# Antibody Fv variants against a DUF35 domain-containing protein

The target was a DUF35 domain-containing protein from Pseudomonadota.

Target sequence: MTNTYDKPLPTIDEYSKGYWALARQHQLSVQVCRHCGHRHFPASPVCPSCLSDVQTWEPVSGRGTLVSWATFHRAYWNAFRDDLPYHVCLIQLDDGPIVVGNFGNGIPDNVKMGMPMKVQFEDVTPDVSLARFVPA

Starting Fv, with its heavy chain (HC) and light chain (LC) each numbered sequentially: VH: EVQLVQSGAEVKKPGESLKISCKGSGYTSEYYPIGWVRQMPGKGLEWMGIININSGVARYSPSFQGQVTISADKSITTAYLQWSSLKASDTAMYYCARIDYFFGTFRVDLWGQGTLVTVSS VL: DIVMTQTPLSSPVTLGQPASISCRSSQSLRFFQGINLLSWLQQRPGQPPRLLIYEASNRASGVPDRFSGSGAGTDFTLKISRVEAEDVGVYYCMQSQKLPWTFGGGTKVEIK

Here is the predicted structure of the unmutated complex.
Amino acid sequence: MTNTYDKPLPTIDEYSKGYWALARQHQLSVQVCRHCGHRHFPASPVCPSCLSDVQTWEPVSGRGTLVSWATFHRAYWNAFRDDLPYHVCLIQLDDGPIVVGNFGNGIPDNVKMGMPMKVQFEDVTPDVSLARFVPA
Amino acid sequence: EVQLVQSGAEVKKPGESLKISCKGSGYTSEYYPIGWVRQMPGKGLEWMGIININSGVARYSPSFQGQVTISADKSITTAYLQWSSLKASDTAMYYCARIDYFFGTFRVDLWGQGTLVTVSS
Amino acid sequence: DIVMTQTPLSSPVTLGQPASISCRSSQSLRFFQGINLLSWLQQRPGQPPRLLIYEASNRASGVPDRFSGSGAGTDFTLKISRVEAEDVGVYYCMQSQKLPWTFGGGTKVEIK
Repeated sequence: MTNTYDKPLPTIDEYSKGYWALARQHQLSVQVCRHCGHRHFPASPVCPSCLSDVQTWEPVSGRGTLVSWATFHRAYWNAFRDDLPYHVCLIQLDDGPIVVGNFGNGIPDNVKMGMPMKVQFEDVTPDVSLARFVPA
Repeated sequence: EVQLVQSGAEVKKPGESLKISCKGSGYTSEYYPIGWVRQMPGKGLEWMGIININSGVARYSPSFQGQVTISADKSITTAYLQWSSLKASDTAMYYCARIDYFFGTFRVDLWGQGTLVTVSS
Repeated sequence: DIVMTQTPLSSPVTLGQPASISCRSSQSLRFFQGINLLSWLQQRPGQPPRLLIYEASNRASGVPDRFSGSGAGTDFTLKISRVEAEDVGVYYCMQSQKLPWTFGGGTKVEIK
């Protein structure tokens, strides 16, 4: 029996290919402006601080703290129907920006603001690995 | 009232200098990049360049690089467009535009009223 | 530079009838997470431009629902379901994916 990931896959494009390359190696990354050093996520075609288009993807530790979370009781895509309710989290990375992700194993029993979190990757295709967040 | 208020119309001769302004008011955010857009008579819109008000860093479209100077005074939320030596071909309407950054994307959500610059001998 | 091509150049429309404006980009405007970095602007006679649509399909605040945007990648459409007298003006598409940002050549909508 073959497991098939049937949820929408992310688009790999010129501006995000560095992120997905690092994700395939199970490394979380953020976009860093080479002109001013500003760090951000998600991808932006230019630096939001200085408008430079010279930006790189930089690996980060994948550790951070939980800022908030939300539970969705309605599926916005058909592939999520069997996963209801599902949970989204905001993580303040130790290395800089806040990122949006999913819990790897659902909402932790001891969930609270400020709890330590770490990234864990789910390999869904040979080209796509998805970041998930679990208690550290 | 959130608005961009530009300086008034200008009538100039070739070779003269000019600095026009775009002042943001009615909003408390200290961070919105400002773009300058040219519209030649009877023609379409052209981006000239963009400035981050807080950092003072400007990026120019290639055809305007070296032709104008874009600057800012963040203490009064004002961007400037400046020529050291005007040409007759600089006759145009000049708009400023506010750029809102939201999670990876930029949207141009507010426009100034325009400054008509006329350059004739 | 990304070239933006609009058609038609002029769209005379009977009051109350639909109008459709096409915009094509020289390269894909699809960006991270499937967002298309394409905006539609309206410039009424004697007025500055006004944002109508951002990210290909999202109406800006205060824009009537007779305006709708669609498309992805390189092909985009602005539709006005029922043209009103106040809709007369020039409509521009604009890409914000790569500096310099660029506009289409404009489409004049007028009542015939």

Every structure and every effect on binding described here came from computation rather than experiment.

## Step 1: LC F31P

LC F31P, in CDR-L1, made predicted binding much weaker than that of the start. The phenylalanine had rested against target Y15, A43, S44 and P45, whereas the proline variant could not be placed with confidence. Proline removes the aromatic ring and constrains the backbone, and either change could have been responsible. The start remained the running best.

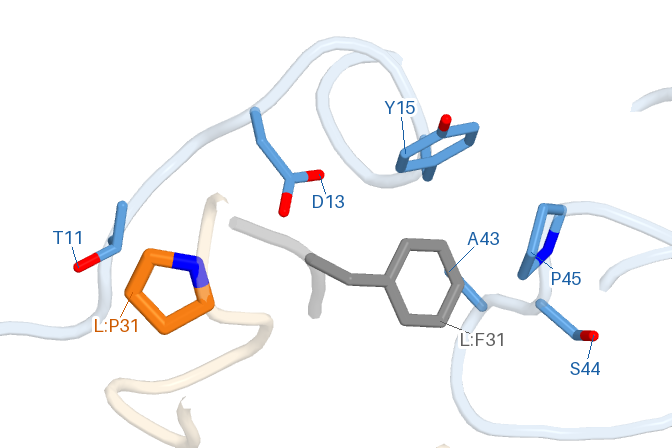
LC F31P with target Y15, A43, S44 and P45, showing the old side chain in gray, the new one in orange and target residues in blue. Dashes in these pictures mark polar contacts in a single prediction; the discussion ignores those that don't recur across predictions.

## Step 2: HC R59Y and LC Q97I

Pairing HC R59Y in CDR-H2 with LC Q97I in CDR-L3 left predicted binding about the same. HC R59 had packed against target L51 and hydrogen-bonded to its backbone, while tyrosine only grazed that leucine. LC I97 kept the glutamine's contact with target Y15, and LC F32 gained one with target W57. Losses and gains may have cancelled, and neither mutation was kept.

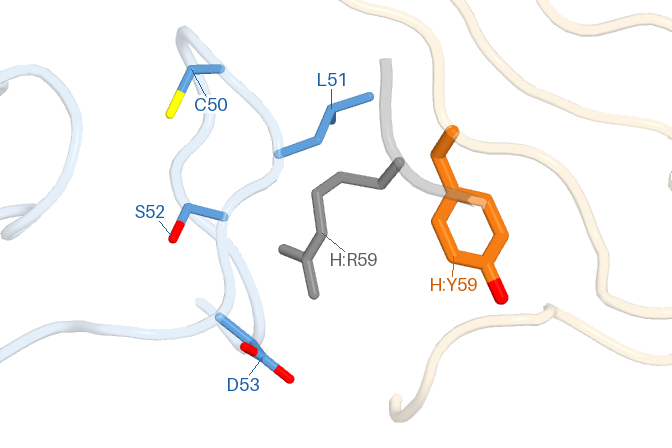
HC R59Y with target C50, L51, S52 and D53.

## Step 3: HC R59K and LC F31Y

The variant carrying HC R59K and LC F31Y was a poorer predicted binder and was set aside. It gave no reliable pose, so the fate of the contacts at target L51 and around target Y15 was unclear. Lysine keeps arginine's charge but offers fewer hydrogen-bonding geometries, and tyrosine adds a hydroxyl to a well-packed ring. Either could have caused the loss.

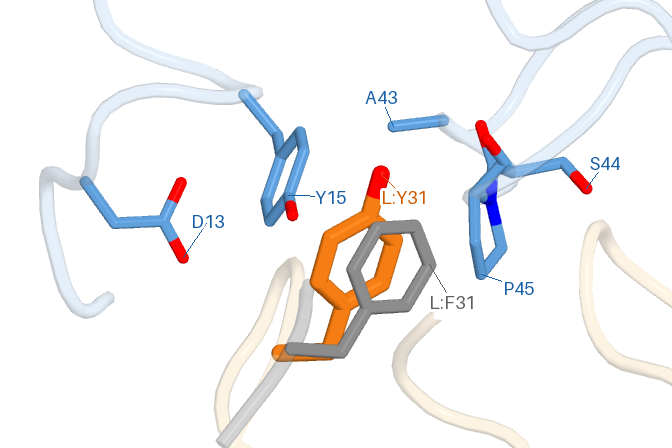
LC F31Y beside target Y15, A43, S44 and P45.

## Step 4: HC R59N

With HC R59N, the modelled interaction became much weaker, so arginine stayed. No dependable complex emerged, but asparagine was probably too short to reproduce arginine's packing and hydrogen bond at target L51. Since tyrosine had been tolerated in the step 2 pair, size may have mattered more here than positive charge.

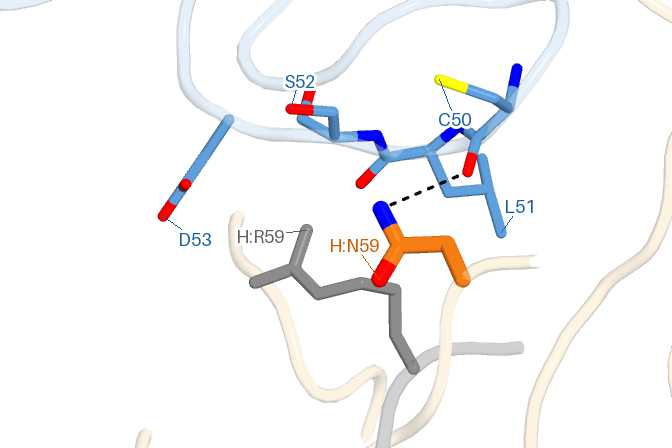
HC R59N near target C50, L51, S52 and D53.

## Step 5: HC G104E and LC L99F

HC G104E in CDR-H3, combined with LC L99F in CDR-L3, had a strongly negative predicted effect, and both were dropped. HC G104 had lightly brushed target P42 through P45, and LC L99 had leaned on target V46. The variant's placement was uncertain. A charged side chain at the glycine and a larger ring at the leucine could each have crowded this target loop, but the pair alone could not separate them.

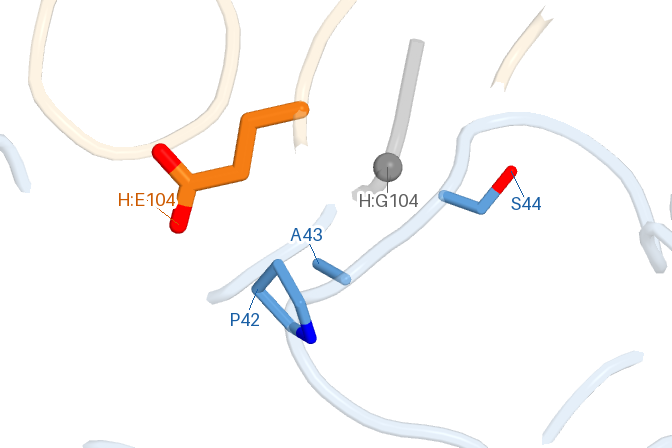
HC G104E, laid onto the earlier design's pose, with target P42, A43 and S44.

## Step 6: HC S55E and LC Q97R

Predicted binding was weaker with HC S55E in CDR-H2 and LC Q97R, leaving the running best unchanged. HC S55 had made no consistent target contact, while LC Q97 had packed against target Y15. Both mutations introduced charges, which are costly to bury, but without a trustworthy pose the contacts did not explain the result.

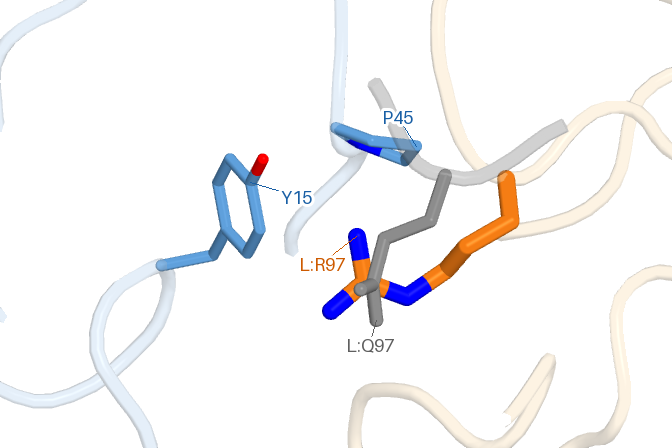
LC Q97R with target Y15 and P45.

## Step 7: LC L99F

On its own, LC L99F gave a poorer predicted binder and was not retained. The variant settled into no clear pose; the rigid ring may have fitted less well than leucine beside target V46. The loss was smaller than in step 5, suggesting that HC G104E had added a penalty of its own there.

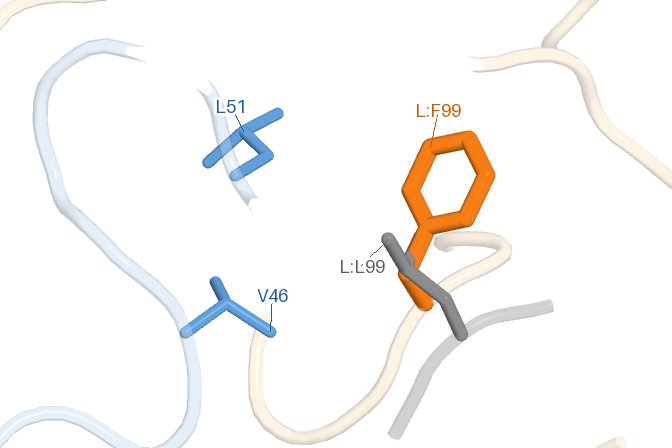
LC L99F with target V46 and L51.

## Step 8: LC Q97W

The predicted effect of LC Q97W was roughly neutral, and glutamine stayed. Tryptophan lay against target Y15, as glutamine and isoleucine had. The position seemed to accept uncharged side chains of quite different shapes without rewarding extra bulk.

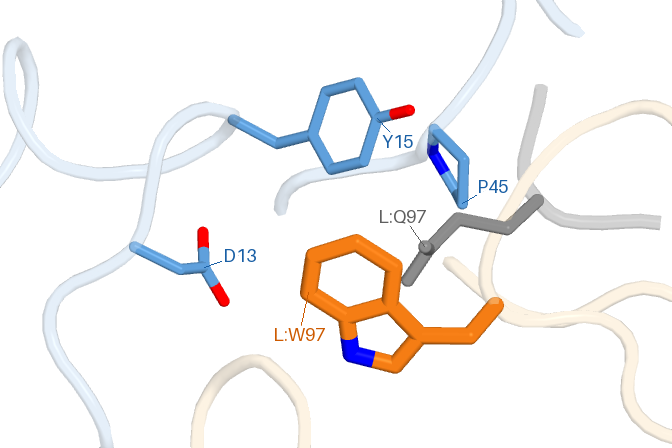
LC Q97W near target D13, Y15 and P45.

## Step 9: LC F31L

LC F31L weakened the modelled interaction and was discarded. Its new contacts could not be assigned reliably. Leucine is hydrophobic but lacks the flat face that had spanned target Y15, A43, S44 and P45. The milder loss compared with proline suggested that leucine preserved part of phenylalanine's role.

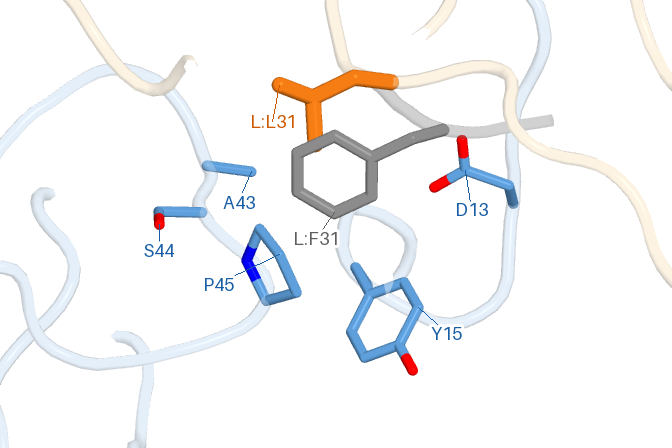
LC F31L with target Y15, A43, S44 and P45.

## Step 10: LC F32E

LC F32E, in CDR-L1, made predicted binding stronger, and this variant became the running best. Phenylalanine had packed against target S16, F41, P42 and A43. Glutamate instead lay against target D13 and Y15, hydrogen-bonding to the backbone of target Y15 and S16 and to the S16 side chain. The backbone of HC G104 also gained a hydrogen bond to target S44.

A carboxylate is well suited to accepting hydrogen bonds from a loop's backbone amides and a serine hydroxyl. These gains apparently outweighed both the lost aromatic packing and the nearby negative charge of target D13.

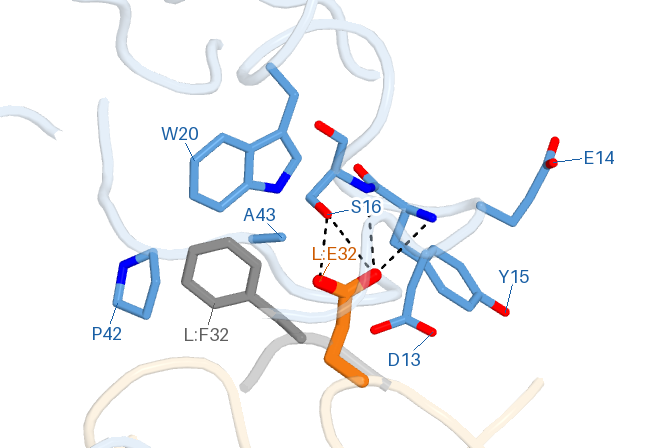
LC F32E with target D13, Y15, S16, P42 and A43.

## Step 11: HC N52H

HC N52H, in CDR-H2, produced a much poorer predicted binder than the new running best, so asparagine was kept. It had hydrogen-bonded to target S49, while the histidine variant had no well-defined binding mode. The bulkier imidazole probably could not offer the same bond in the same space.

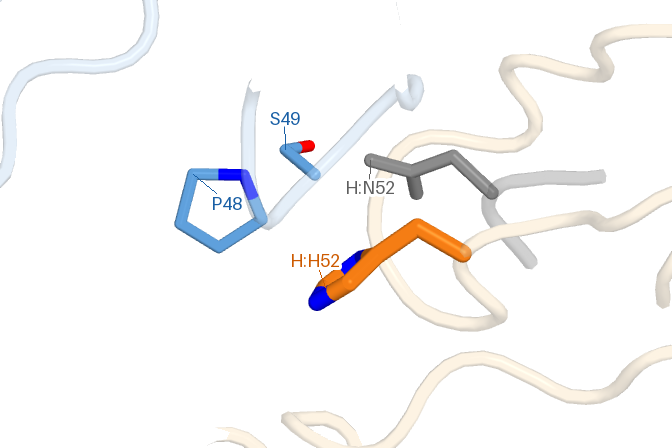
HC N52H beside target P48 and S49.

## Step 12: LC E32N

The modelled interaction became much weaker with LC E32N, and glutamate stayed. Asparagine removed the like charge near target D13, yet no convincing pose resulted. Being shorter and neutral, it probably could not sustain the hydrogen bonds to target Y15 and S16. Polarity alone did not appear to be enough.

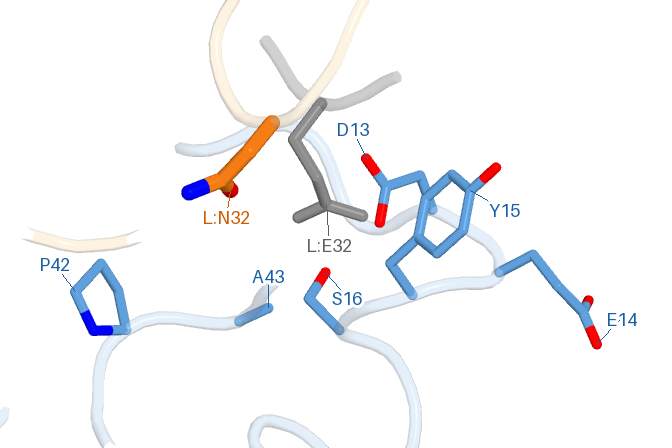
LC E32N with target D13, E14, Y15 and S16.

## Step 13: HC F103M

HC F103M, in CDR-H3, had a positive predicted effect and joined LC F32E in the running best. Just before this mutation, the phenylalanine had contacted target V100, in a strand; methionine packed against target P42, in a loop. A flexible hydrophobic chain may have followed this surface better than a rigid ring, though the exchange of contacts alone did not establish why.

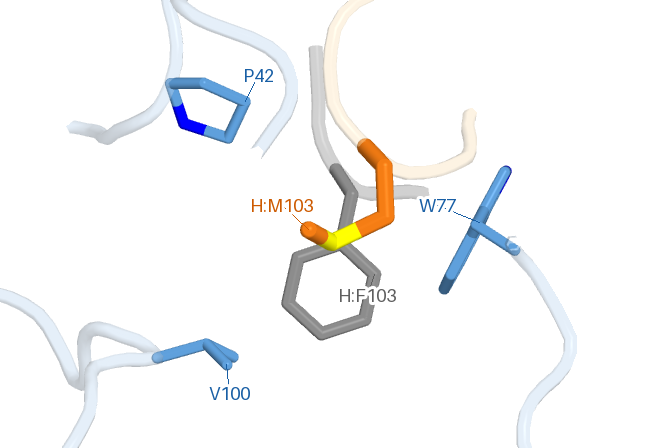
HC F103M with target P42, W77 and V100.

## Step 14: HC I51V and HC F106P

Together, HC I51V in CDR-H2 and HC F106P in CDR-H3 made predicted binding much weaker, and neither was carried forward. HC I51 had lacked any persistent target contact, whereas HC F106 had sat against target V46. The variant could not be positioned reliably. Losing the ring and constraining CDR-H3 seemed the likelier cause, but neither mutation was tested alone.

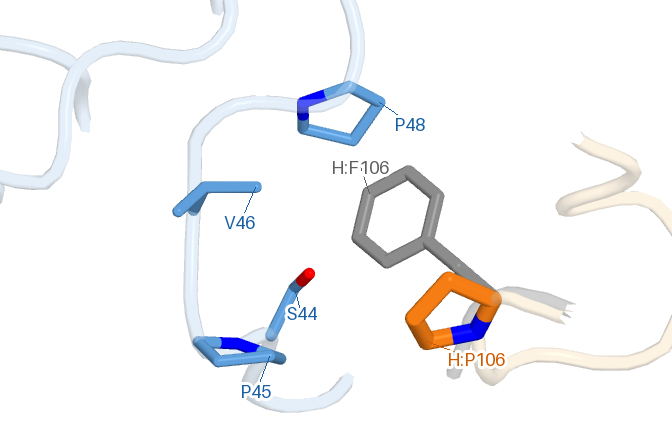
HC F106P, laid onto the earlier design's pose, with target S44, P45, V46 and P48.

## Step 15: HC P33Y and HC V57I

HC P33Y in CDR-H1 and HC V57I in CDR-H2 yielded a better predicted binder, which became the running best. HC P33 had made no stable target contact, but tyrosine packed against target P48 and L51 and hydrogen-bonded to the P48 backbone. HC I57 touched target C50, as valine had. Nearby, HC Y31 gained packing with target H38 and P48 and a hydrogen bond to H38, while HC N52 lost its packing against target S49.

The new contacts pointed toward HC Y33, whose ring and hydroxyl suit a loop offering both nonpolar side chains and backbone carbonyls. Still, the gain could be assigned only to the pair.

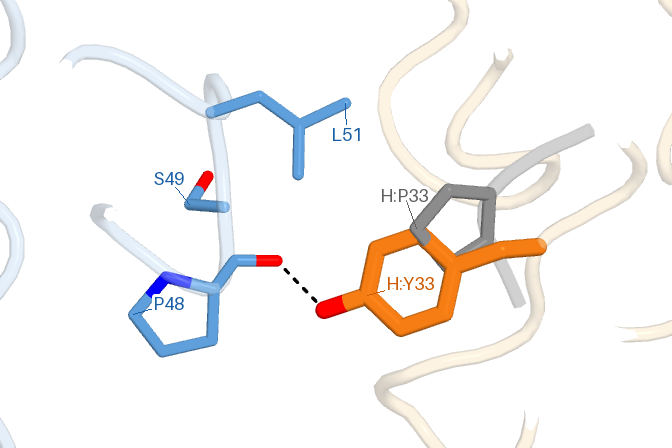
HC P33Y with target P48, S49 and L51.

## Combined mutations: HC P33Y, HC V57I, HC F103M and LC F32E

The overall best variant carried these four mutations and was a much better predicted binder than the start. Its modelled interface was moderately confident.

Final sequence: VH: EVQLVQSGAEVKKPGESLKISCKGSGYTSEYYYIGWVRQMPGKGLEWMGIININSGIARYSPSFQGQVTISADKSITTAYLQWSSLKASDTAMYYCARIDYFMGTFRVDLWGQGTLVTVSS VL: DIVMTQTPLSSPVTLGQPASISCRSSQSLRFEQGINLLSWLQQRPGQPPRLLIYEASNRASGVPDRFSGSGAGTDFTLKISRVEAEDVGVYYCMQSQKLPWTFGGGTKVEIK

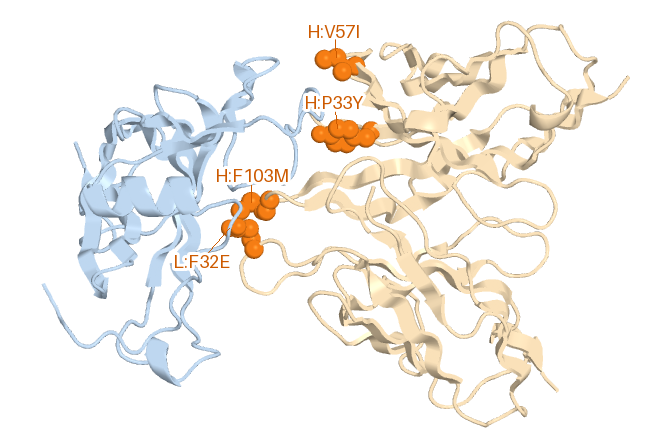
The whole final complex, with the target pale blue, the binder pale orange and the side chains that differ from the start as orange spheres.

## What the predictions favored

The predictions favored a binder that engaged two target loop segments with different chemistry. Along target P42 to L51, they favored hydrophobic and aromatic packing: phenylalanine at LC 31 against target A43 to P45 and the adjacent Y15, methionine at HC 103 against target P42, and HC F106 and LC L99 around target V46 and L51. Tyrosine at HC 33 and isoleucine at HC 57, supported only as a pair, covered target P48, C50 and L51. Compact residues supplied hydrogen bonds, notably HC N52 to target S49 and the HC G104 backbone to target S44, while HC 59 appeared to need a side chain long enough to reach target L51.

Along target P10 to S16, hydrogen bonding was favored. Glutamate at LC 32 engaged target Y15 and S16, and LC Q33, which was never varied, bonded to target T11 and D13. LC 97 tolerated several uncharged side chains against target Y15.

The predictions argued against proline or leucine at LC 31, asparagine at LC 32 or HC 59, histidine at HC 52 and phenylalanine at LC 99. Less directly, the paired mutations cautioned against glutamate at HC 104, proline at HC 106 and adding charges at HC 55 and LC 97 together.